The target is a TlpA family protein disulfide reductase from Gammaproteobacteria, a relative of thioredoxin. The binding site surrounds the tryptophan and first cysteine of its WCAPC motif and takes in several neighboring loops, which mix greasy side chains with acidic ones.

Target sequence: MLLLGVLAACSEQPSTEAPPAAAAEPGAMALLDGGSVTLAELEGRWVFVNYWAEWCAPCREEIPELNELQAEHSEDVFVLGVNFDQLPPDVMGPQAERLGIRFAVAKEDPRELLGITLPEVLPSTYVFDPSGAQIGVLLGPQNLDQLRAAMAEG

Starting sequence of the 68-residue minibinder: QLKRKFATFYLLRGGKLQQTYRPFPPGQEVDLENPDSPANKKIIEKFKKLVPDVEEFIEFEQEEAEVQ

Nothing here is measured in a lab: the structures and binding effects are all computational predictions.

In the starting model, the binder's second strand lies across the site, with Y21 hydrogen bonded, backbone to backbone, to target L122. The first strand reaches target W55, D85 and L139, while the helix rests against target E120 and V121. Each variant is compared with the parent sequence, meaning the best design up to that point. Mutations are always in the binder.

We begin with Y21->I, on the second strand, where the tyrosine lies against target W55, C56 and P58. Binding-wise, the variant is predicted to be improved, and it becomes the parent sequence. Isoleucine keeps those contacts and the backbone pairing, and also packs against target L122. A compact, branched hydrocarbon may suit this nonpolar spot better than a long ring. Elsewhere, binder F9 and L11 let go of the target, while R22 and K46 engage target E120.

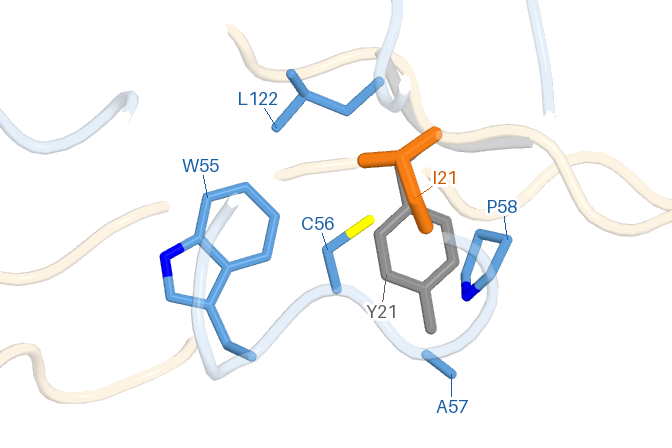
Y21->I beside target W55, C56, P58 and L122, with the old side chain gray, the new one orange and target residues blue. The close-ups each come from a single predicted structure, whose polar contacts are dashed; a bond that most other predictions lack is treated as absent in the text.

L12->V + E66->D shortens residues on the first and third strands, neither in steady contact with the target. The modelled interaction benefits, and both mutations are carried forward. The new residues make no steady contact either, so the interface offers no explanation, and neither can take the credit alone.

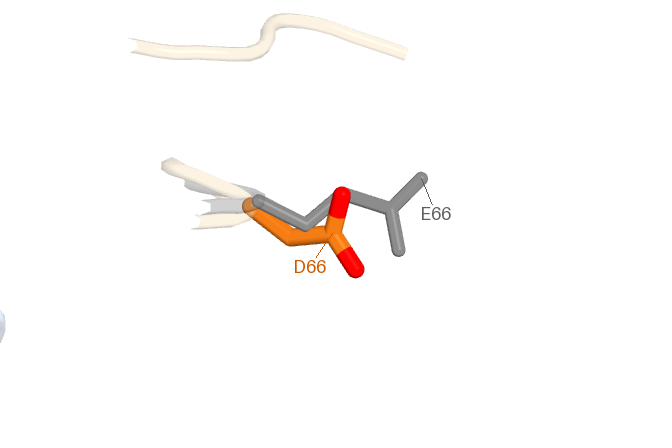
E66->D, with no target residue close enough to draw.

R13->F + K46->R changes a first-strand arginine that hydrogen bonds to the backbone of target L139, and a helix lysine that forms a salt bridge with target E120. With these engineered in, the target is expected to find the binder a far looser partner. The model cannot place the variant reliably. Phenylalanine's side chain cannot donate a hydrogen bond, whereas K46->R preserves the charge, so position 13 is the likelier culprit, though that is an inference.

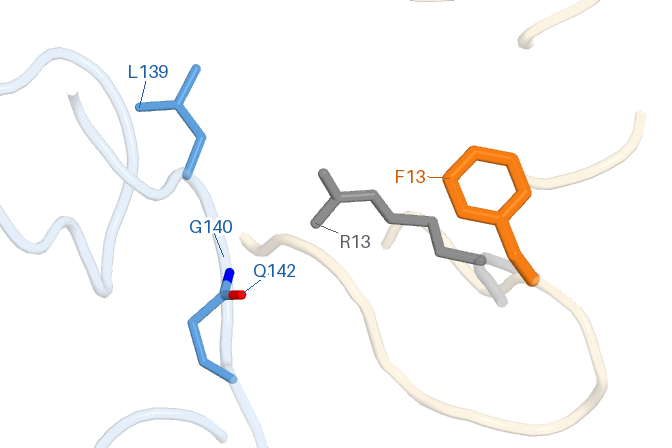
R13->F laid onto the parent's pose, near target L139, G140 and Q142.

I21->Y puts tyrosine back where isoleucine contacts target W55, P58 and L122. Here's the takeaway: predicted binding deteriorates sharply. The ring reaches target C56 and A57 and the backbone pairing survives, but packing against L122 goes and the binder shifts. Binder K46, A65 and V67 lose their holds on target E120, W55 and D85, respectively. The bulkier residue seems to unsettle the wider interface.

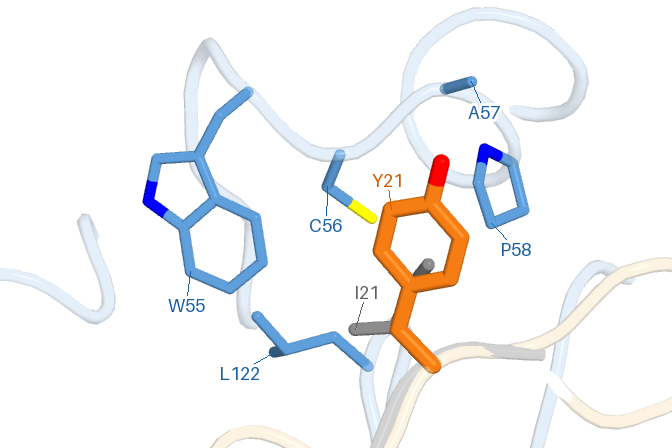
I21->Y among target W55, C56, A57, P58 and L122.

In R4->H + F47->D, the first-strand arginine lies against target W55 and F84 and forms a salt bridge with D85, while the helix phenylalanine covers target V121. Binding-wise, the variant is computed to be badly impaired. Histidine still touches W55 and hydrogen bonds to D85, but the salt bridge and F84 contact are gone. Aspartate, a poor match for valine, makes no steady contact. Either change could be costly.

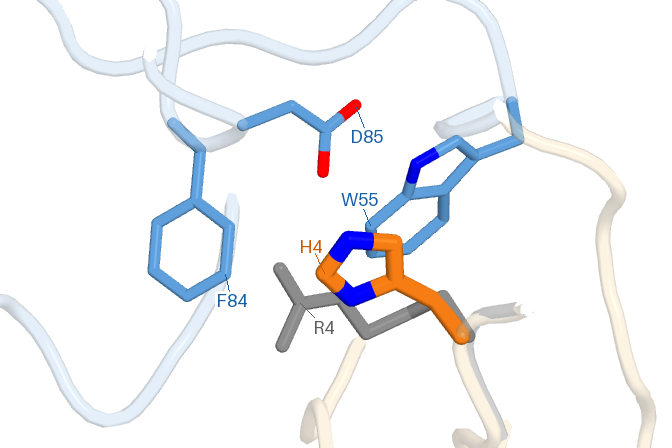
R4->H next to target W55, F84 and D85.

R4->I changes that same arginine alone, with its links to target W55, F84 and D85. The predicted interaction suffers heavily. Isoleucine retains only W55, and more distant contacts slip too, including binder I21's packing on target L122. Arginine probably does double duty, laying its long side chain against aromatic rings while its charged tip meets the aspartate.

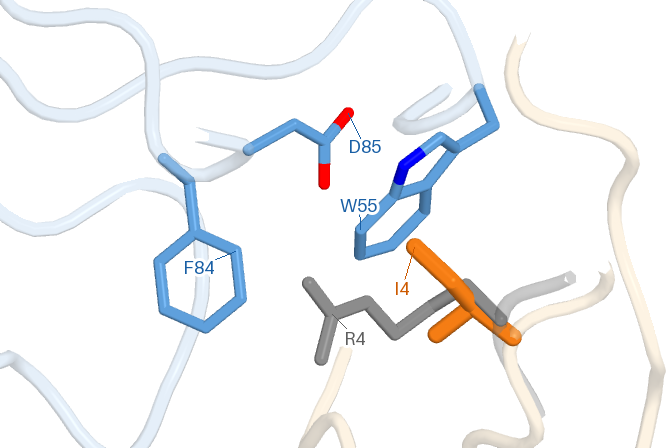
R4->I with target W55, F84 and D85.

V67->Y sits on the third strand, where valine nestles against target D85 and L87 and its backbone hydrogen bonds to target Q95. The target is predicted to find this variant a much looser partner. Of those contacts, only D85 remains. The large ring likely cannot fit where valine tucks in.

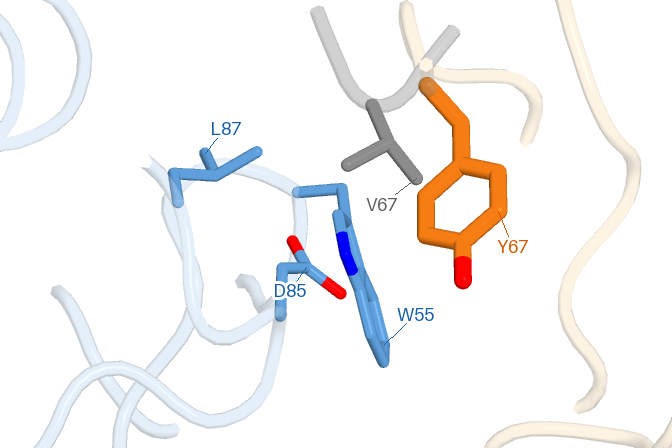
V67->Y near target W55, D85 and L87.

P23->L + L50->R replaces a second-strand proline that touches target W55, F84 and L122, along with a helix leucine resting on target E120. The takeaway from the model is that binding deteriorates severely. No dependable bound arrangement emerges, so there are no new contacts to read. Losing proline's rigid shape may matter, but its effect cannot be separated from that of the added arginine.

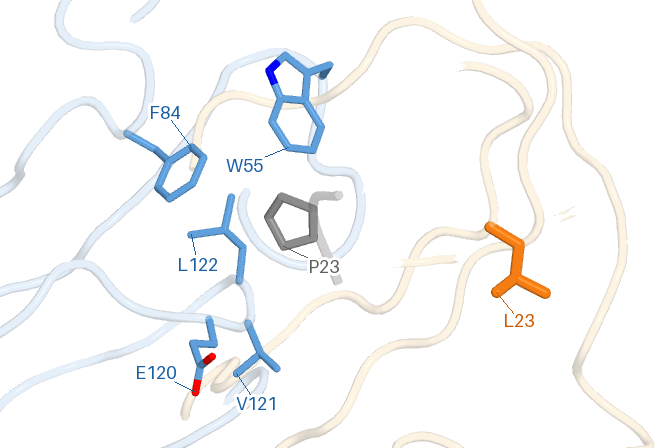
P23->L overlaid on the parent's pose, with target W55, F84, E120, V121 and L122.

R22->Y swaps a second-strand arginine that hydrogen bonds to the backbone of target E120. Binding-wise, the variant is improved in the prediction, and it takes over as the parent sequence. Tyrosine only grazes target E120 and V121, while binder V51 gains a contact with V121. The arginine's hydrogen bond appears dispensable, and the gain may be indirect, coming from how neighboring residues settle.

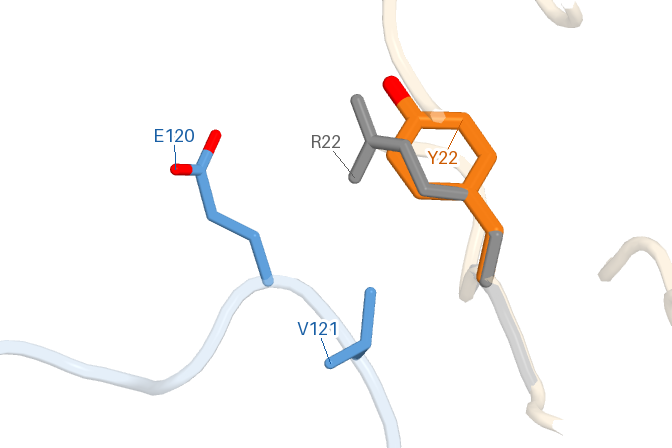
R22->Y alongside target E120 and V121.

A39->K + V67->R pairs a helix alanine that has no steady target contact with the valine that meets target D85, L87 and Q95. The computed interaction suffers greatly. Neither new residue engages the target consistently, despite the acidic D85 near position 67, and binder P23 loses target L122. Together with the tyrosine result, this suggests that position 67 has little room for a big side chain, although A39->K may contribute.

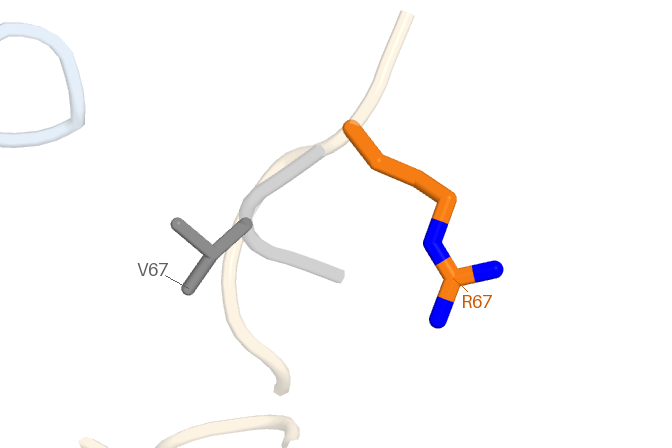
V67->R, with the old binder laid onto the new pose and no target residue near enough to show.

I21->Y + Y22->I exchanges neighbors: the isoleucine seated against target W55, C56, P58 and L122, and the tyrosine skimming E120 and V121. If this swap is built in, the target should find the binder a far looser partner, according to the model. Y21 keeps all of isoleucine's contacts and adds a hydrogen bond to the backbone of target A57, while I22 remains marginal. The contacts do not explain the drop, though it fits the earlier results for tyrosine at 21.

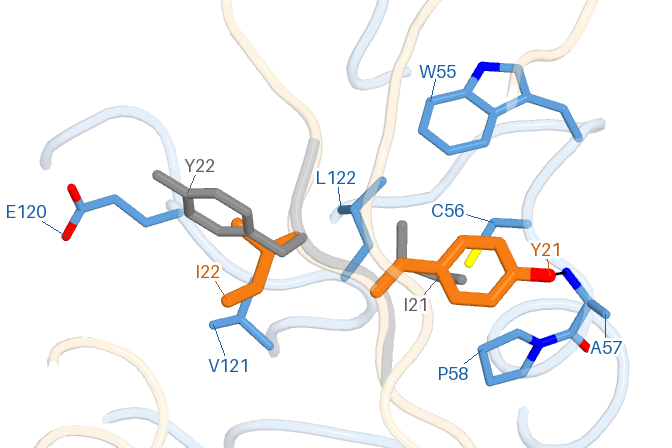
I21->Y + Y22->I with target W55, C56, A57, P58, E120, V121 and L122.

F47->I + V51->I changes a helix residue and a nearby loop residue, both leaning on target V121. Here's the takeaway: modelled binding improves, and the pair joins the parent sequence. I47 hardly reaches V121, and binder L50 loses its contact there, but I51 now packs against target L139. Trading bulk between these positions may give a better hydrophobic fit, though neither mutation is tested alone.

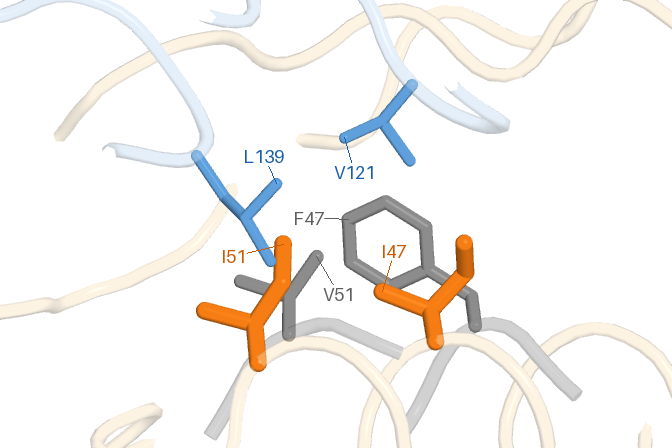
F47->I + V51->I near target V121 and L139.

P23->V replaces just the proline that sits against target W55, F84 and L122. Binding-wise, the variant is predicted to be impaired. Valine keeps F84 and L122 and adds a backbone hydrogen bond with target E120, but loses W55. Binder T20, I21 and L50 also shed contacts. Proline may hold this stretch in a shape that serves its neighbors, which the new bond does not make up for.

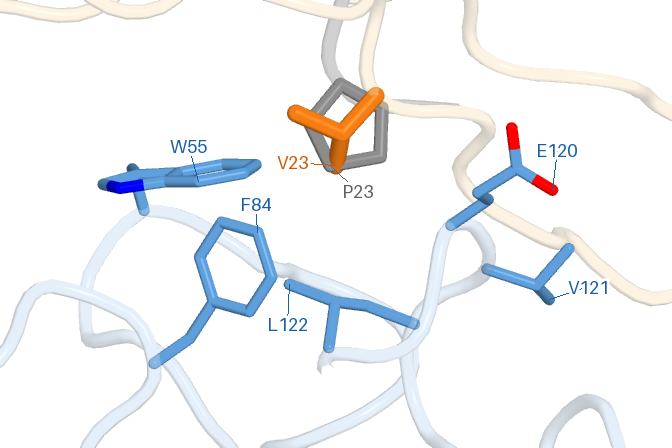
P23->V surrounded by target W55, F84, E120, V121 and L122.

I21->H puts a polar ring where isoleucine meets target W55, C56, P58 and L122. The interaction is expected to suffer. Histidine preserves the backbone pairing and hydrogen bonds to the backbone of target A57, but no longer packs against L122. As with tyrosine, a flat ring with a polar group seems a poorer fit than branched hydrocarbon.

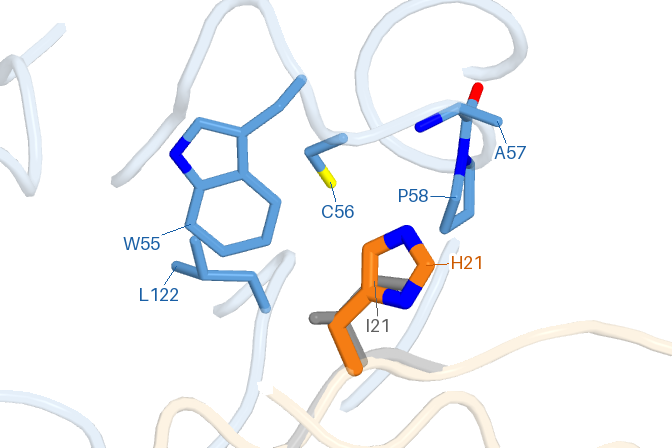
I21->H beside target W55, C56, A57, P58 and L122.

Y22->L + Q68->Y alters residues on the fringe: the tyrosine brushes target E120, and the C-terminal glutamine brushes target L87, V91 and Q95. The target is predicted to find this variant a looser partner. Y68 packs against L87 and V91, while L22 touches E120 and V121 only lightly. That added packing leaves the decline unexplained, and either mutation could be responsible.

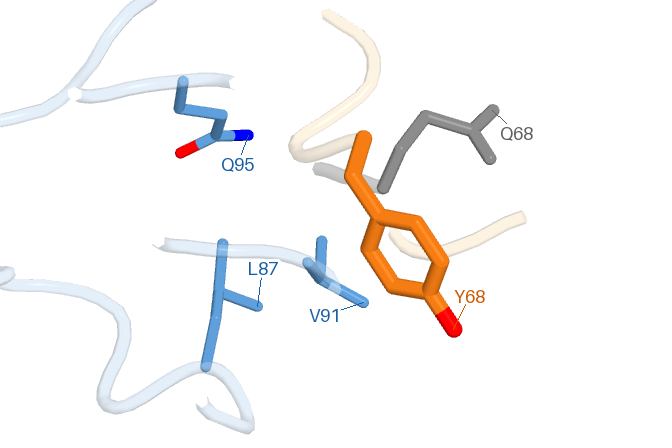
Q68->Y facing target L87, V91 and Q95.

I21->N + Y22->S brings small polar side chains to the central isoleucine, which contacts target W55, C56, P58 and L122, and to its neighbor at the edge of E120. The predicted takeaway is that binding deteriorates steeply. The model finds no convincing way to seat the binder. Removing so much nonpolar surface from the middle of the interface is a plausible cause.

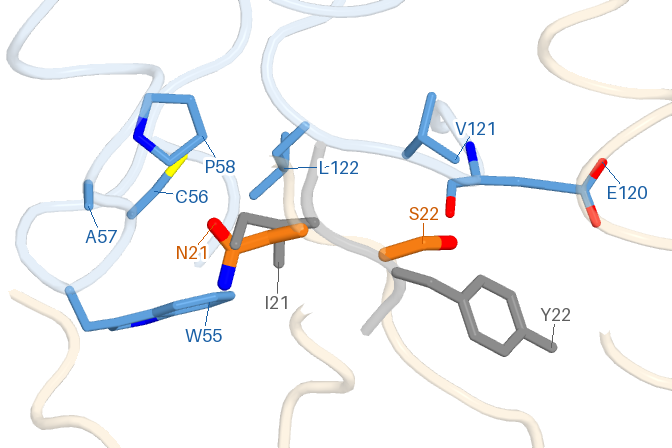
I21->N + Y22->S superimposed on the parent's pose, with target W55, C56, P58, E120, V121 and L122.

R4->I + P23->F changes residues that share target W55 and F84, with the arginine also pairing with D85 and the proline touching L122. Binding-wise, the modelled variant is strongly impaired. F23 keeps proline's contacts and adds packing and a backbone hydrogen bond with target E120, but I4 holds only W55. R4->I is already damaging by itself in an earlier parent, so it may account for much of the loss, and phenylalanine does not rescue it.

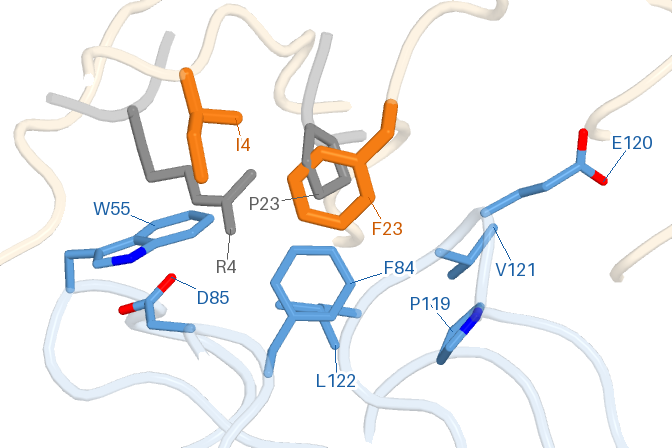
R4->I + P23->F with target W55, F84, D85, E120, V121 and L122.

R13->K + Y22->F makes conservative changes to the arginine bonded to the backbone of target L139 and the tyrosine glancing off target E120. The predicted interaction suffers. Lysine loses the hydrogen bond and scarcely meets L139, binder I51 also loses L139, and F22 stays peripheral. Arginine's reach and hydrogen-bonding geometry may matter more than charge alone, though the missing tyrosine hydroxyl could play a part.

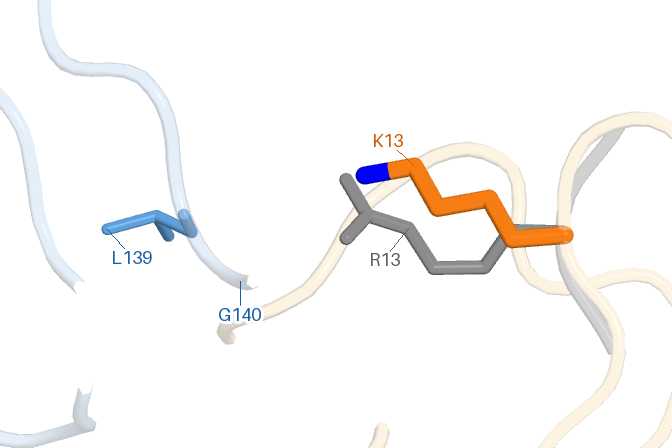
R13->K near target L139 and G140.

The best design overall carries L12->V + Y21->I + R22->Y + F47->I + V51->I + E66->D. It is predicted to bind far better than the starting design, and its interface is modelled with confidence.

Final sequence: QLKRKFATFYLVRGGKLQQTIYPFPPGQEVDLENPDSPANKKIIEKIKKLIPDVEEFIEFEQEEADVQ

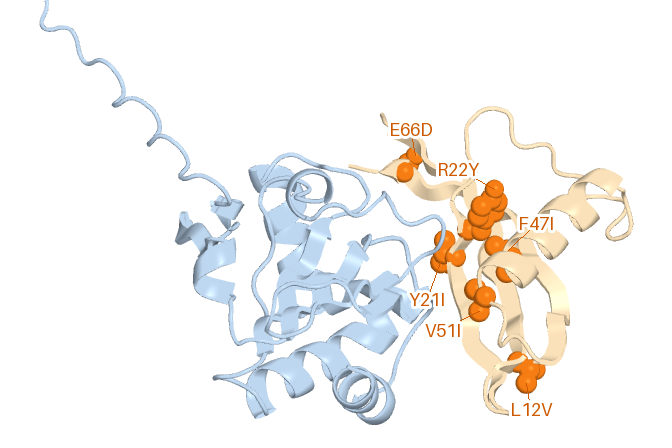
The final complex, with the target pale blue, the binder pale orange and the side chains that differ from the start shown as orange spheres.

So what does this target want? The predictions favor a binder strand that pairs with the backbone of target L122 and places a compact hydrophobic side chain, isoleucine at 21, against W55, C56, P58 and L122. Proline at 23 continues that packing toward target F84. Around this center, they favor arginine at 4 to cover target W55 and F84 and pair with D85, arginine at 13 to reach the backbone of target L139, and a small valine at 67 beside target D85 and L87.

Tyrosine is preferred to arginine at 22 despite making little contact. Isoleucines at 47 and 51 are favored as a pair, with I51 on target L139. Binder K46 and L50 flank target E120, though neither is tested alone.

The predictions argue against rings or polar residues at 21, bulk at 67, and giving up P23 or either arginine at 4 and 13. They also caution against chasing extra hydrogen bonds: the variants that gain one to target A57 or E120 by mutating position 21 or 23 are all computed to bind worse than their parents.